Designing a nanobody against the XisI protein

Target, the XisI protein from Cyanobacteriota: MQTIFDKEHDHYQIVDLGWDKHRRIYNCVMHLDIKDGKIWIQRNQTDKLLADELVAMGVPKKDIVLGLQPVYAREYTGYGVA

Starting nanobody, numbered sequentially along its chain: EVQLVESGGGVVQPGGSLRLSCAASGFTVSRAILYWYRQAAGIERELIASITTSGITTYVDSVKGRFTISRDNSENTMYLQMNSLRAEDTGLYYCAAFLYNLATGRLGMYWGQGTLVTVSS

This is the structural model for those sequences.
């Protein structure tokens, strides 16, 4: 896995690269943005429930935004809307 | 390994000033997104200020113009300068860091123990 961090604009990705025999693996497994101090989860293809992990680490739910959900659905998740 | 230690809390009169410090070890503060949270009794922690790795600062409306977050990379320390303090600023103040830990290959949020700020006459 490779980390691709744009610190200037607060875009953070983890990318899985390699080969599975004859199949090229190239996949963004995680993408986070920081916006107004809040942690936006834009993509999470890891085995881990990243939002749950952040809450377990003490981050209030309102400071985590599920960016991978459409805006109209976010208010029903219990997480931040923006 | 990763540690954050707050200091500088205390009792201060309304209108007074206080500077909180957050000394970091186990990581370089320039590589983390750094936060100040506060918690009043019976309330969930509130994000009040943040500073990104590039130095972009954000404040909640209730502290804008009164509080200033900063960091000193040479001291590996973050600060919160609090001016024009009010009774409602009373609470336990936490520093926090969100970082990618290169040794573990994991993202994590790390917290200090908190320092108490009491604003009373």
């Amino acid at each position: 896995m490779q980390t691709i961090f744009d610190k200037e604009h607060d875009h953070y990705q983890i990318v899985d690269l390699g080969w599975d025999k004859h199949r090229r693996i190239y996949n963004c497994v995680m993408h986070l943005d920081i916006k107004d101090g809040k942690i936006w989860i834009q993509r999470n293809q890891t085995d881990k429930l990243l939002a749950d992990e952040l809450v377990a680490m003490g981050v209030p739910k309102k400071d985590i935004v599920l960016g991978l959900q459409p805006v109209y659905a976010r208010e029903y998740t219990g997480y931040g809307v923006a | 390994e990763v540690q954050l230690v707050e200091s500088g809390g205390g009792v201060v009169q309304p209108g007074g000033s206080l500077r909180l410090s957050c000394a970091a070890s186990g990581f370089t503060v320039s590589r983390a997104i750094l936060y100040w949270y506060r918690q009043a009794a019976g309330i969930e922690r509130e994000l009040i200020a943040s500073i990104t790795t590039s130095g972009i600062t954000t404040y909640v409306d209730s502290v804008k113009g009164r509080f200033t977050i900063s960091r000193d990379n040479s001291e590996n320390t973050m600060y919160l300068q609090m001016n024009s303090l009010r009774a409602e600023d009373t609470g336990l103040y936490y520093c926090a860091a969100f970082l990618y830990n290169l040794a573990t290959g994991r993202l994590g949020m790390y917290w200090g123990q908190g320092t108490l700020v009491t604003v009373s006459s």

Nothing here is measured; all structures and effects on binding are a model's predictions.

1. The first mutant is T52L + T58H + L102E + R106E. In the binder's CDR2, T52 touches target D10 and T58 touches target D36, while L102 and R106 in CDR3 have no regular partner. The predicted effect is negative, and the starting design is kept. The mutant cannot be placed reliably on the target, but leucine may be a poor neighbour for a charged aspartate.

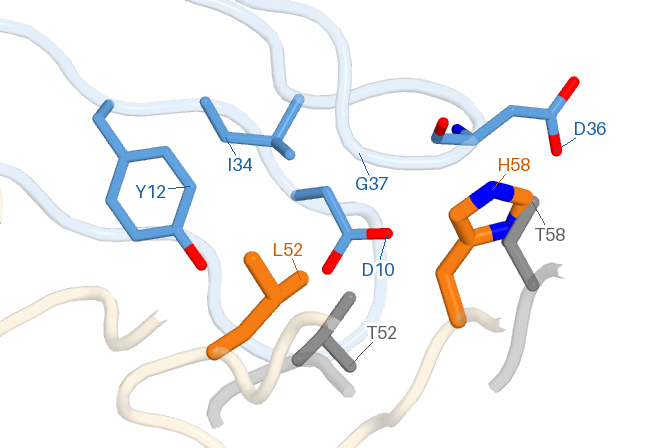
Binder T58H and T52L near target D10 and D36, with old side chains gray, new ones orange and target residues blue. Only one of the repeated predictions is pictured each time, with dashes for its possible hydrogen bonds; the text goes by what most predictions agree on, which may be fewer bonds.

2. In I33M + Y35E + T52R + S54K, two substitutions fall in CDR1, where binder I33 rests against target Y12 and I34, and Y35 hydrogen-bonds to the backbone of target G37. Binder T52 meets target D10, and S54 grazes target K7 and E8. The predicted effect is strongly negative. No dependable binding mode emerges; losing the tyrosine's ring and hydrogen bond is one possible cause.

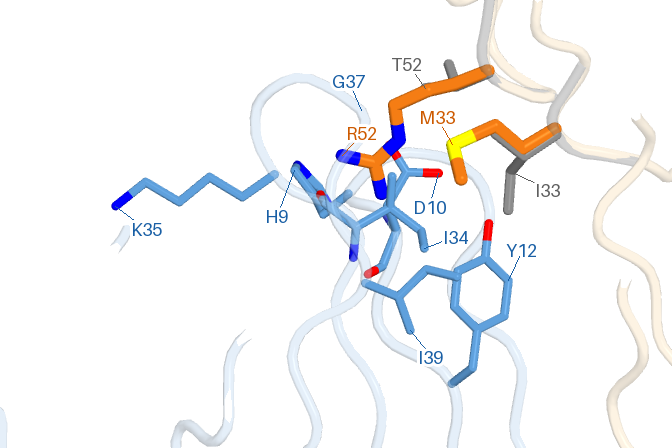
Binder I33M and T52R with target D10, Y12 and I34.

3. T52L + T58H + Y100F + R106T again replaces the threonines beside target D10 and D36. It also takes the hydroxyl from binder Y100, which covers target T3, F5 and I14, and shortens the unengaged R106. This has a negative predicted effect and leaves the contacts uncertain. The CDR2 pair shared with mutant 1 is a suspect, but is not isolated.

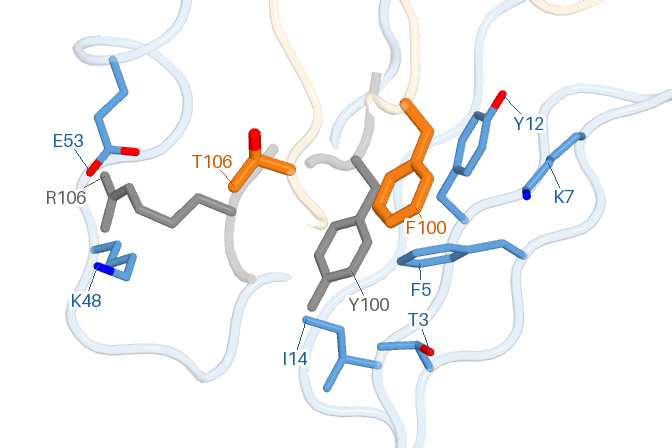
Binder Y100F and R106T with target T3, F5, I14, K48 and E53.

4. T58H + F98L + R106E + M109L alters binder F98, which sits among target L32, I34, I39 and L54, and M109, which lies against target M57 and V59. Binder T58 borders target D36, and R106 is free. The effect is predicted to be strongly negative. There is no trustworthy structure, though leucine may fill the hydrophobic patch less completely than a phenyl ring.

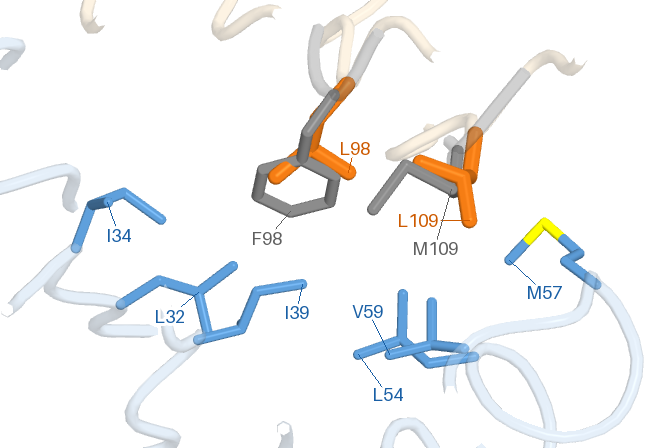
Binder F98L and M109L with target L32, I34, I39, L54, M57 and V59.

5. G55S + F98L + Y100R + R106Y changes binder F98 on that patch and Y100 over target T3, F5 and I14. Binder G55 and R106 make no lasting contact. A large negative effect is predicted, with no settled orientation. Shrinking F98 while bringing a charge to nonpolar strand residues plausibly weakens hydrophobic contact.

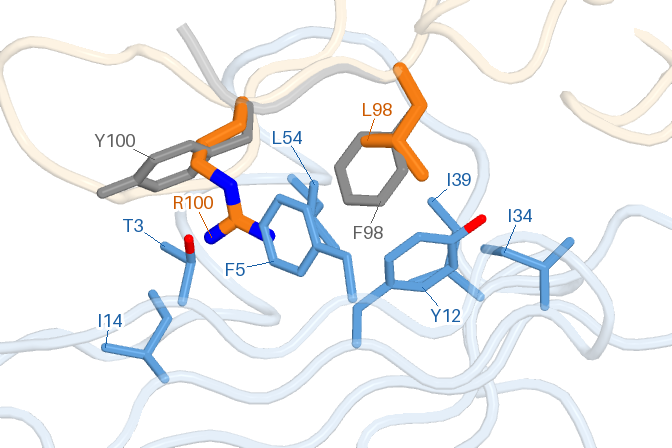
Binder Y100R and F98L with target F5, I14, I34 and I39.

6. Y35T + G108Y shortens the binder tyrosine bonded to target G37 and enlarges a glycine that only brushes target M57. The predicted effect is strongly negative. The new contacts are unresolved. Threonine is probably too short to reach the target backbone, and a ring at binder position 108 could also disturb CDR3.

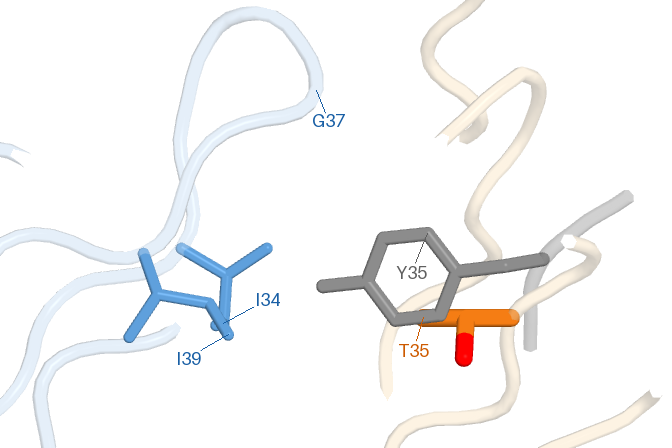
Binder Y35T with target I34, G37 and I39.

7. Next comes I33M + Y35R + S54T + L107I. Binder I33 contacts target Y12 and I34, Y35 bonds to target G37, S54 skims target K7 and E8, and L107 leans on target M30 and L32. Once modelled, the effect is strongly negative and the placement doubtful. Replacing Y35 is a likely contributor, as in mutants 2 and 6.

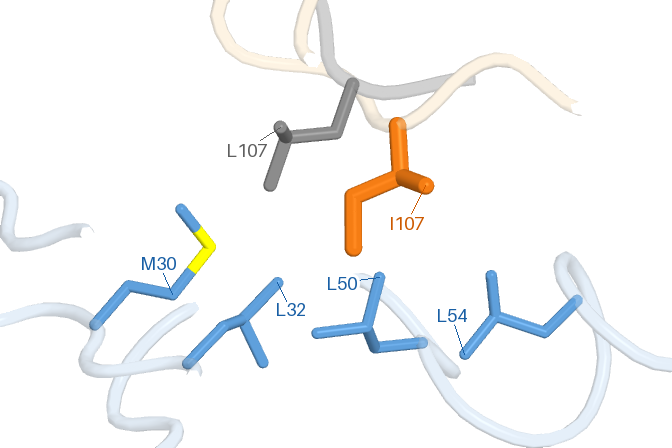
Binder L107I with target M30, L32, L50 and L54.

8. Y100F + R106T repeats the CDR3 half of mutant 3, changing the binder ring over target T3, F5 and I14 and the partnerless arginine. The predicted effect is strongly negative. This pair is therefore unfavorable even without the CDR2 substitutions, but no reliable contacts are available to explain why.

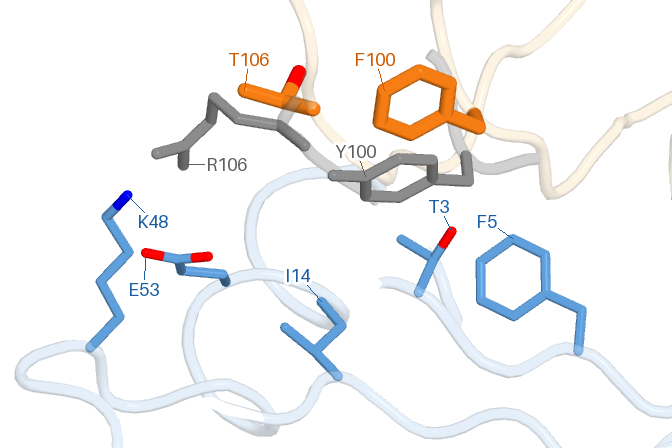
Binder Y100F and R106T with target T3, F5 and I14.

9. I33D + T52A + Y100N + M109I replaces the binder's contacts with target Y12 and I34, with D10, with T3, F5 and I14, and with M57 and V59, respectively. The model predicts a strongly negative effect and finds no convincing complex. Among several possible causes, an aspartate at binder position 33 could repel target D10.

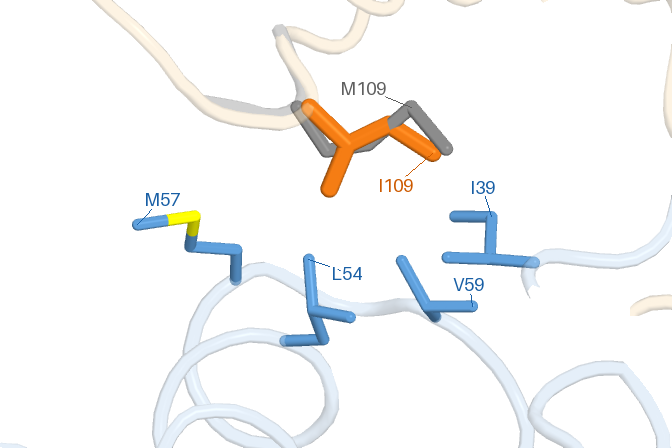
Binder M109I with target I39, L54, M57 and V59.

10. T53E + F98V changes the binder threonine against target K7 and the ring among target L32, I34, I39 and L54. Its predicted effect is strongly negative. The geometry is uncertain, but any attraction between glutamate and lysine may be outweighed by valine's short reach into the hydrophobic patch.

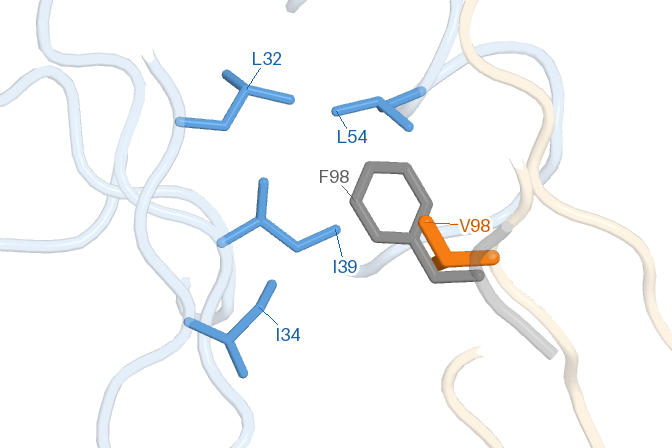
Binder F98V with target L32, I34, I39 and L54.

11. F98N + G108R replaces the same ring, along with the binder glycine at the edge of target M57. The predicted effect is large and negative, so the starting design remains the best design so far. No clear docking results. Burying a polar amide among aliphatic side chains would probably be costly, and the arginine may add to that cost.

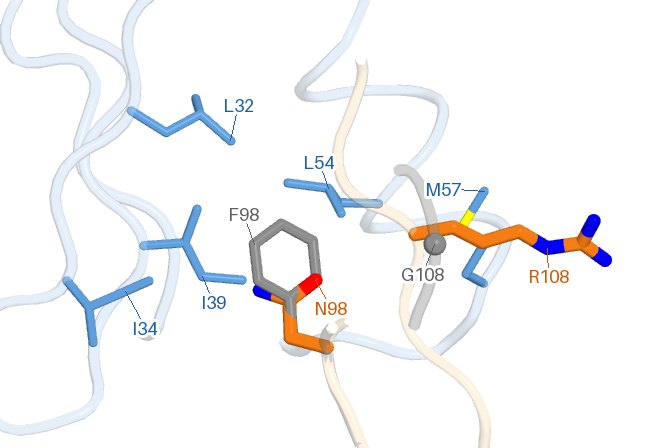
Binder F98N and G108R with target L32, I34, I39, L54 and M57.

12. In R31S + T52S + I56T + Y100T, every side chain gets smaller. Binder R31 has no regular partner, T52 touches target D10, I56 grazes target E8 and D10, and Y100 covers target T3, F5 and I14. The predicted effect is positive, and all four substitutions are carried forward. Binder T100 now meets target Y12, S52 only brushes target D10, S31 and T56 are unengaged, and M109 loses target M57. Binder L102 now lies on target F5 and I14, suggesting that a smaller residue 100 lets CDR3 settle differently, although no single substitution can take the credit.

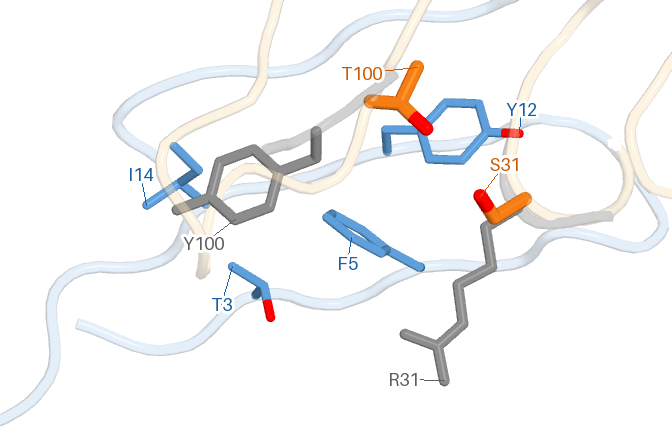
Binder Y100T and R31S with target T3, F5, Y12 and I14.

13. I33E + S50K + S52G + T53I is made on this new background. Binder I33 contacts target Y12 and I34, S50 skims target D36 and G37, S52 skims target D10, and T53 hydrogen-bonds to the backbone of target K7. A strongly negative effect is predicted, without a dependable structure. Isoleucine lacks threonine's hydroxyl, and glutamate would put a like charge near target D10; either could contribute.

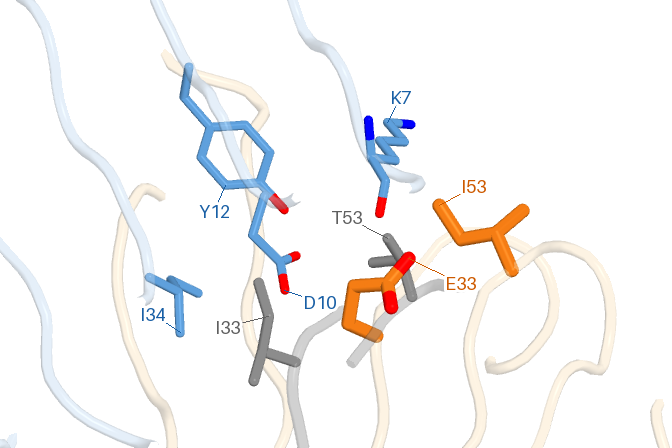
Binder I33E and T53I with target K7, D10, Y12 and I34.

14. I33L + T100N + N101Q + L102G alters binder I33 beside target Y12 and I34, T100 against target Y12, the unengaged N101, and L102 on target F5 and I14. The predicted effect is strongly negative. Binder L33 keeps the same partners, N100 shifts to target F5, and M109 regains target M57, while Q101 and G102 hold no contact. Glycine may both uncover the hydrophobic strand surface and loosen the loop.

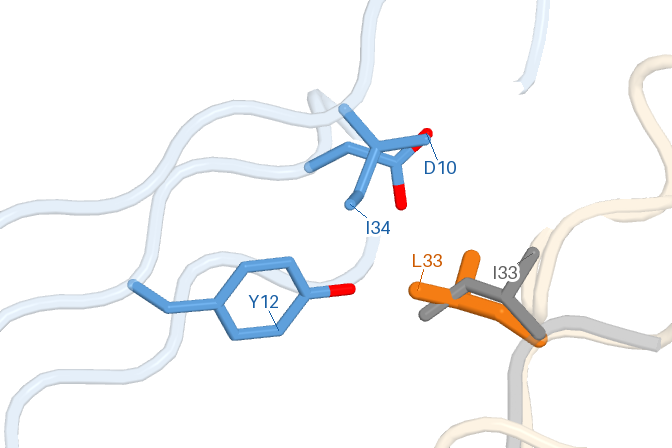
Binder I33L with target D10, Y12 and I34.

15. Y35Q + T53Y replaces the binder residues that hydrogen-bond to the target backbone at G37 and K7. Here the predicted effect is strongly negative. Binder Q35 keeps the bond but not the ring's snug fit, while Y53 touches target K7 and Y12 without a bond. Binder M109 regains target M57, but Y37 loses target D63 and S54 loses target E8. A hydrogen bond from position 35 seems insufficient to preserve the surrounding interface.

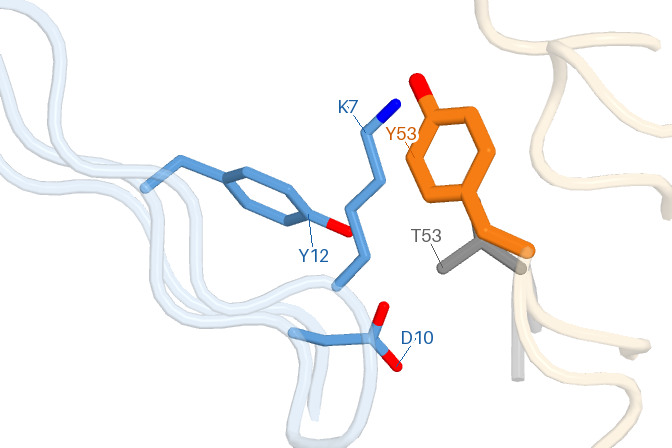
Binder T53Y with target K7, D10 and Y12.

16. Y35F + G108D removes the hydroxyl from the binder tyrosine bonded to target G37 and adds a charge where glycine brushes target M57. The predicted effect is negative, leaving mutant 12 the best design so far. Binder F35 still lies against target G37 but makes no bond, and D108 stays marginal. Binder Y37 and L47 lose target D63. These losses may outweigh new contacts from binder L102, L107 and M109 to target T3, F5 and M57, respectively.

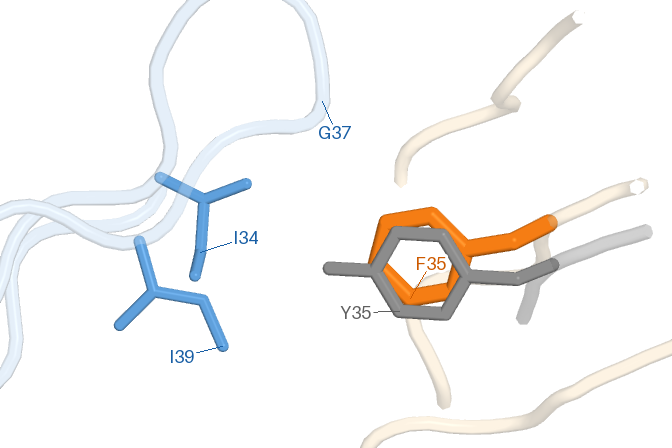
Binder Y35F with target I34, G37 and I39.

17. I33H + L102Y puts rings in place of binder I33, against target Y12 and I34, and L102, against target F5 and I14. The predicted effect is positive, and both are kept. Binder H33 retains target I34 and hydrogen-bonds to target D10. Binder Y102 rests on target T3 and bonds to it through its own backbone. Binder F98 gains target Y12, while S54 loses target E8. Histidine plausibly suits this boundary between acidic and nonpolar surface, though its contribution cannot be separated from the tyrosine's.

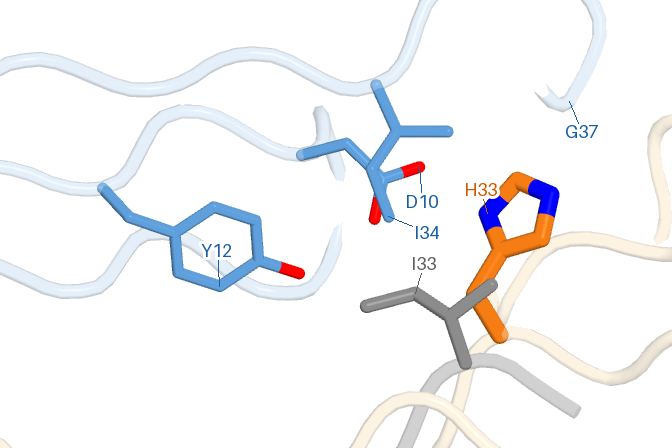
Binder I33H with target D10, Y12, I34 and G37.

Mutant 17 is the best design overall, carrying R31S + I33H + T52S + I56T + Y100T + L102Y. Relative to the start, the predicted effect is strongly positive, and the interface is modelled with moderate confidence.

Final design: EVQLVESGGGVVQPGGSLRLSCAASGFTVSSAHLYWYRQAAGIERELIASISTSGTTTYVDSVKGRFTISRDNSENTMYLQMNSLRAEDTGLYYCAAFLTNYATGRLGMYWGQGTLVTVSS

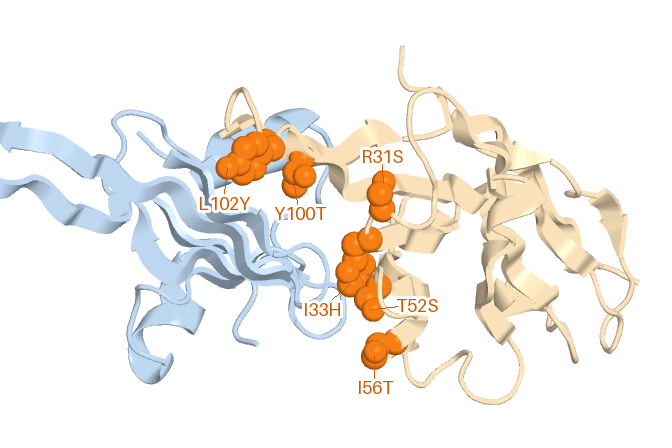
The whole final complex, with the target pale blue, the binder pale orange and side chains that differ from the start as orange spheres.

The predictions favor a binder with a hydrophobic centre in CDR3: F98 against target Y12, L32, I34 and I39, flanked by L107 on target F5 and M30 and by M109 on target V59. They also favor a small threonine at binder position 100, beside target F5 and Y12, combined with a large residue at 102.

Around that centre, they favor hydrogen-bonding residues: binder Y35 for the backbone of target G37, T53 for the backbone of target K7, and H33 for target D10. The unchanged framework also takes part, with binder Y37 bonding to target D63, E44 and R45 to target K62, and W111 to the backbone of target M57.

The predictions disfavor replacing binder Y35, shrinking F98, or placing an acid at position 33, a larger residue at 52 or 53, or glycine at 102. Because every mutant combines substitutions, each of these preferences is an inference.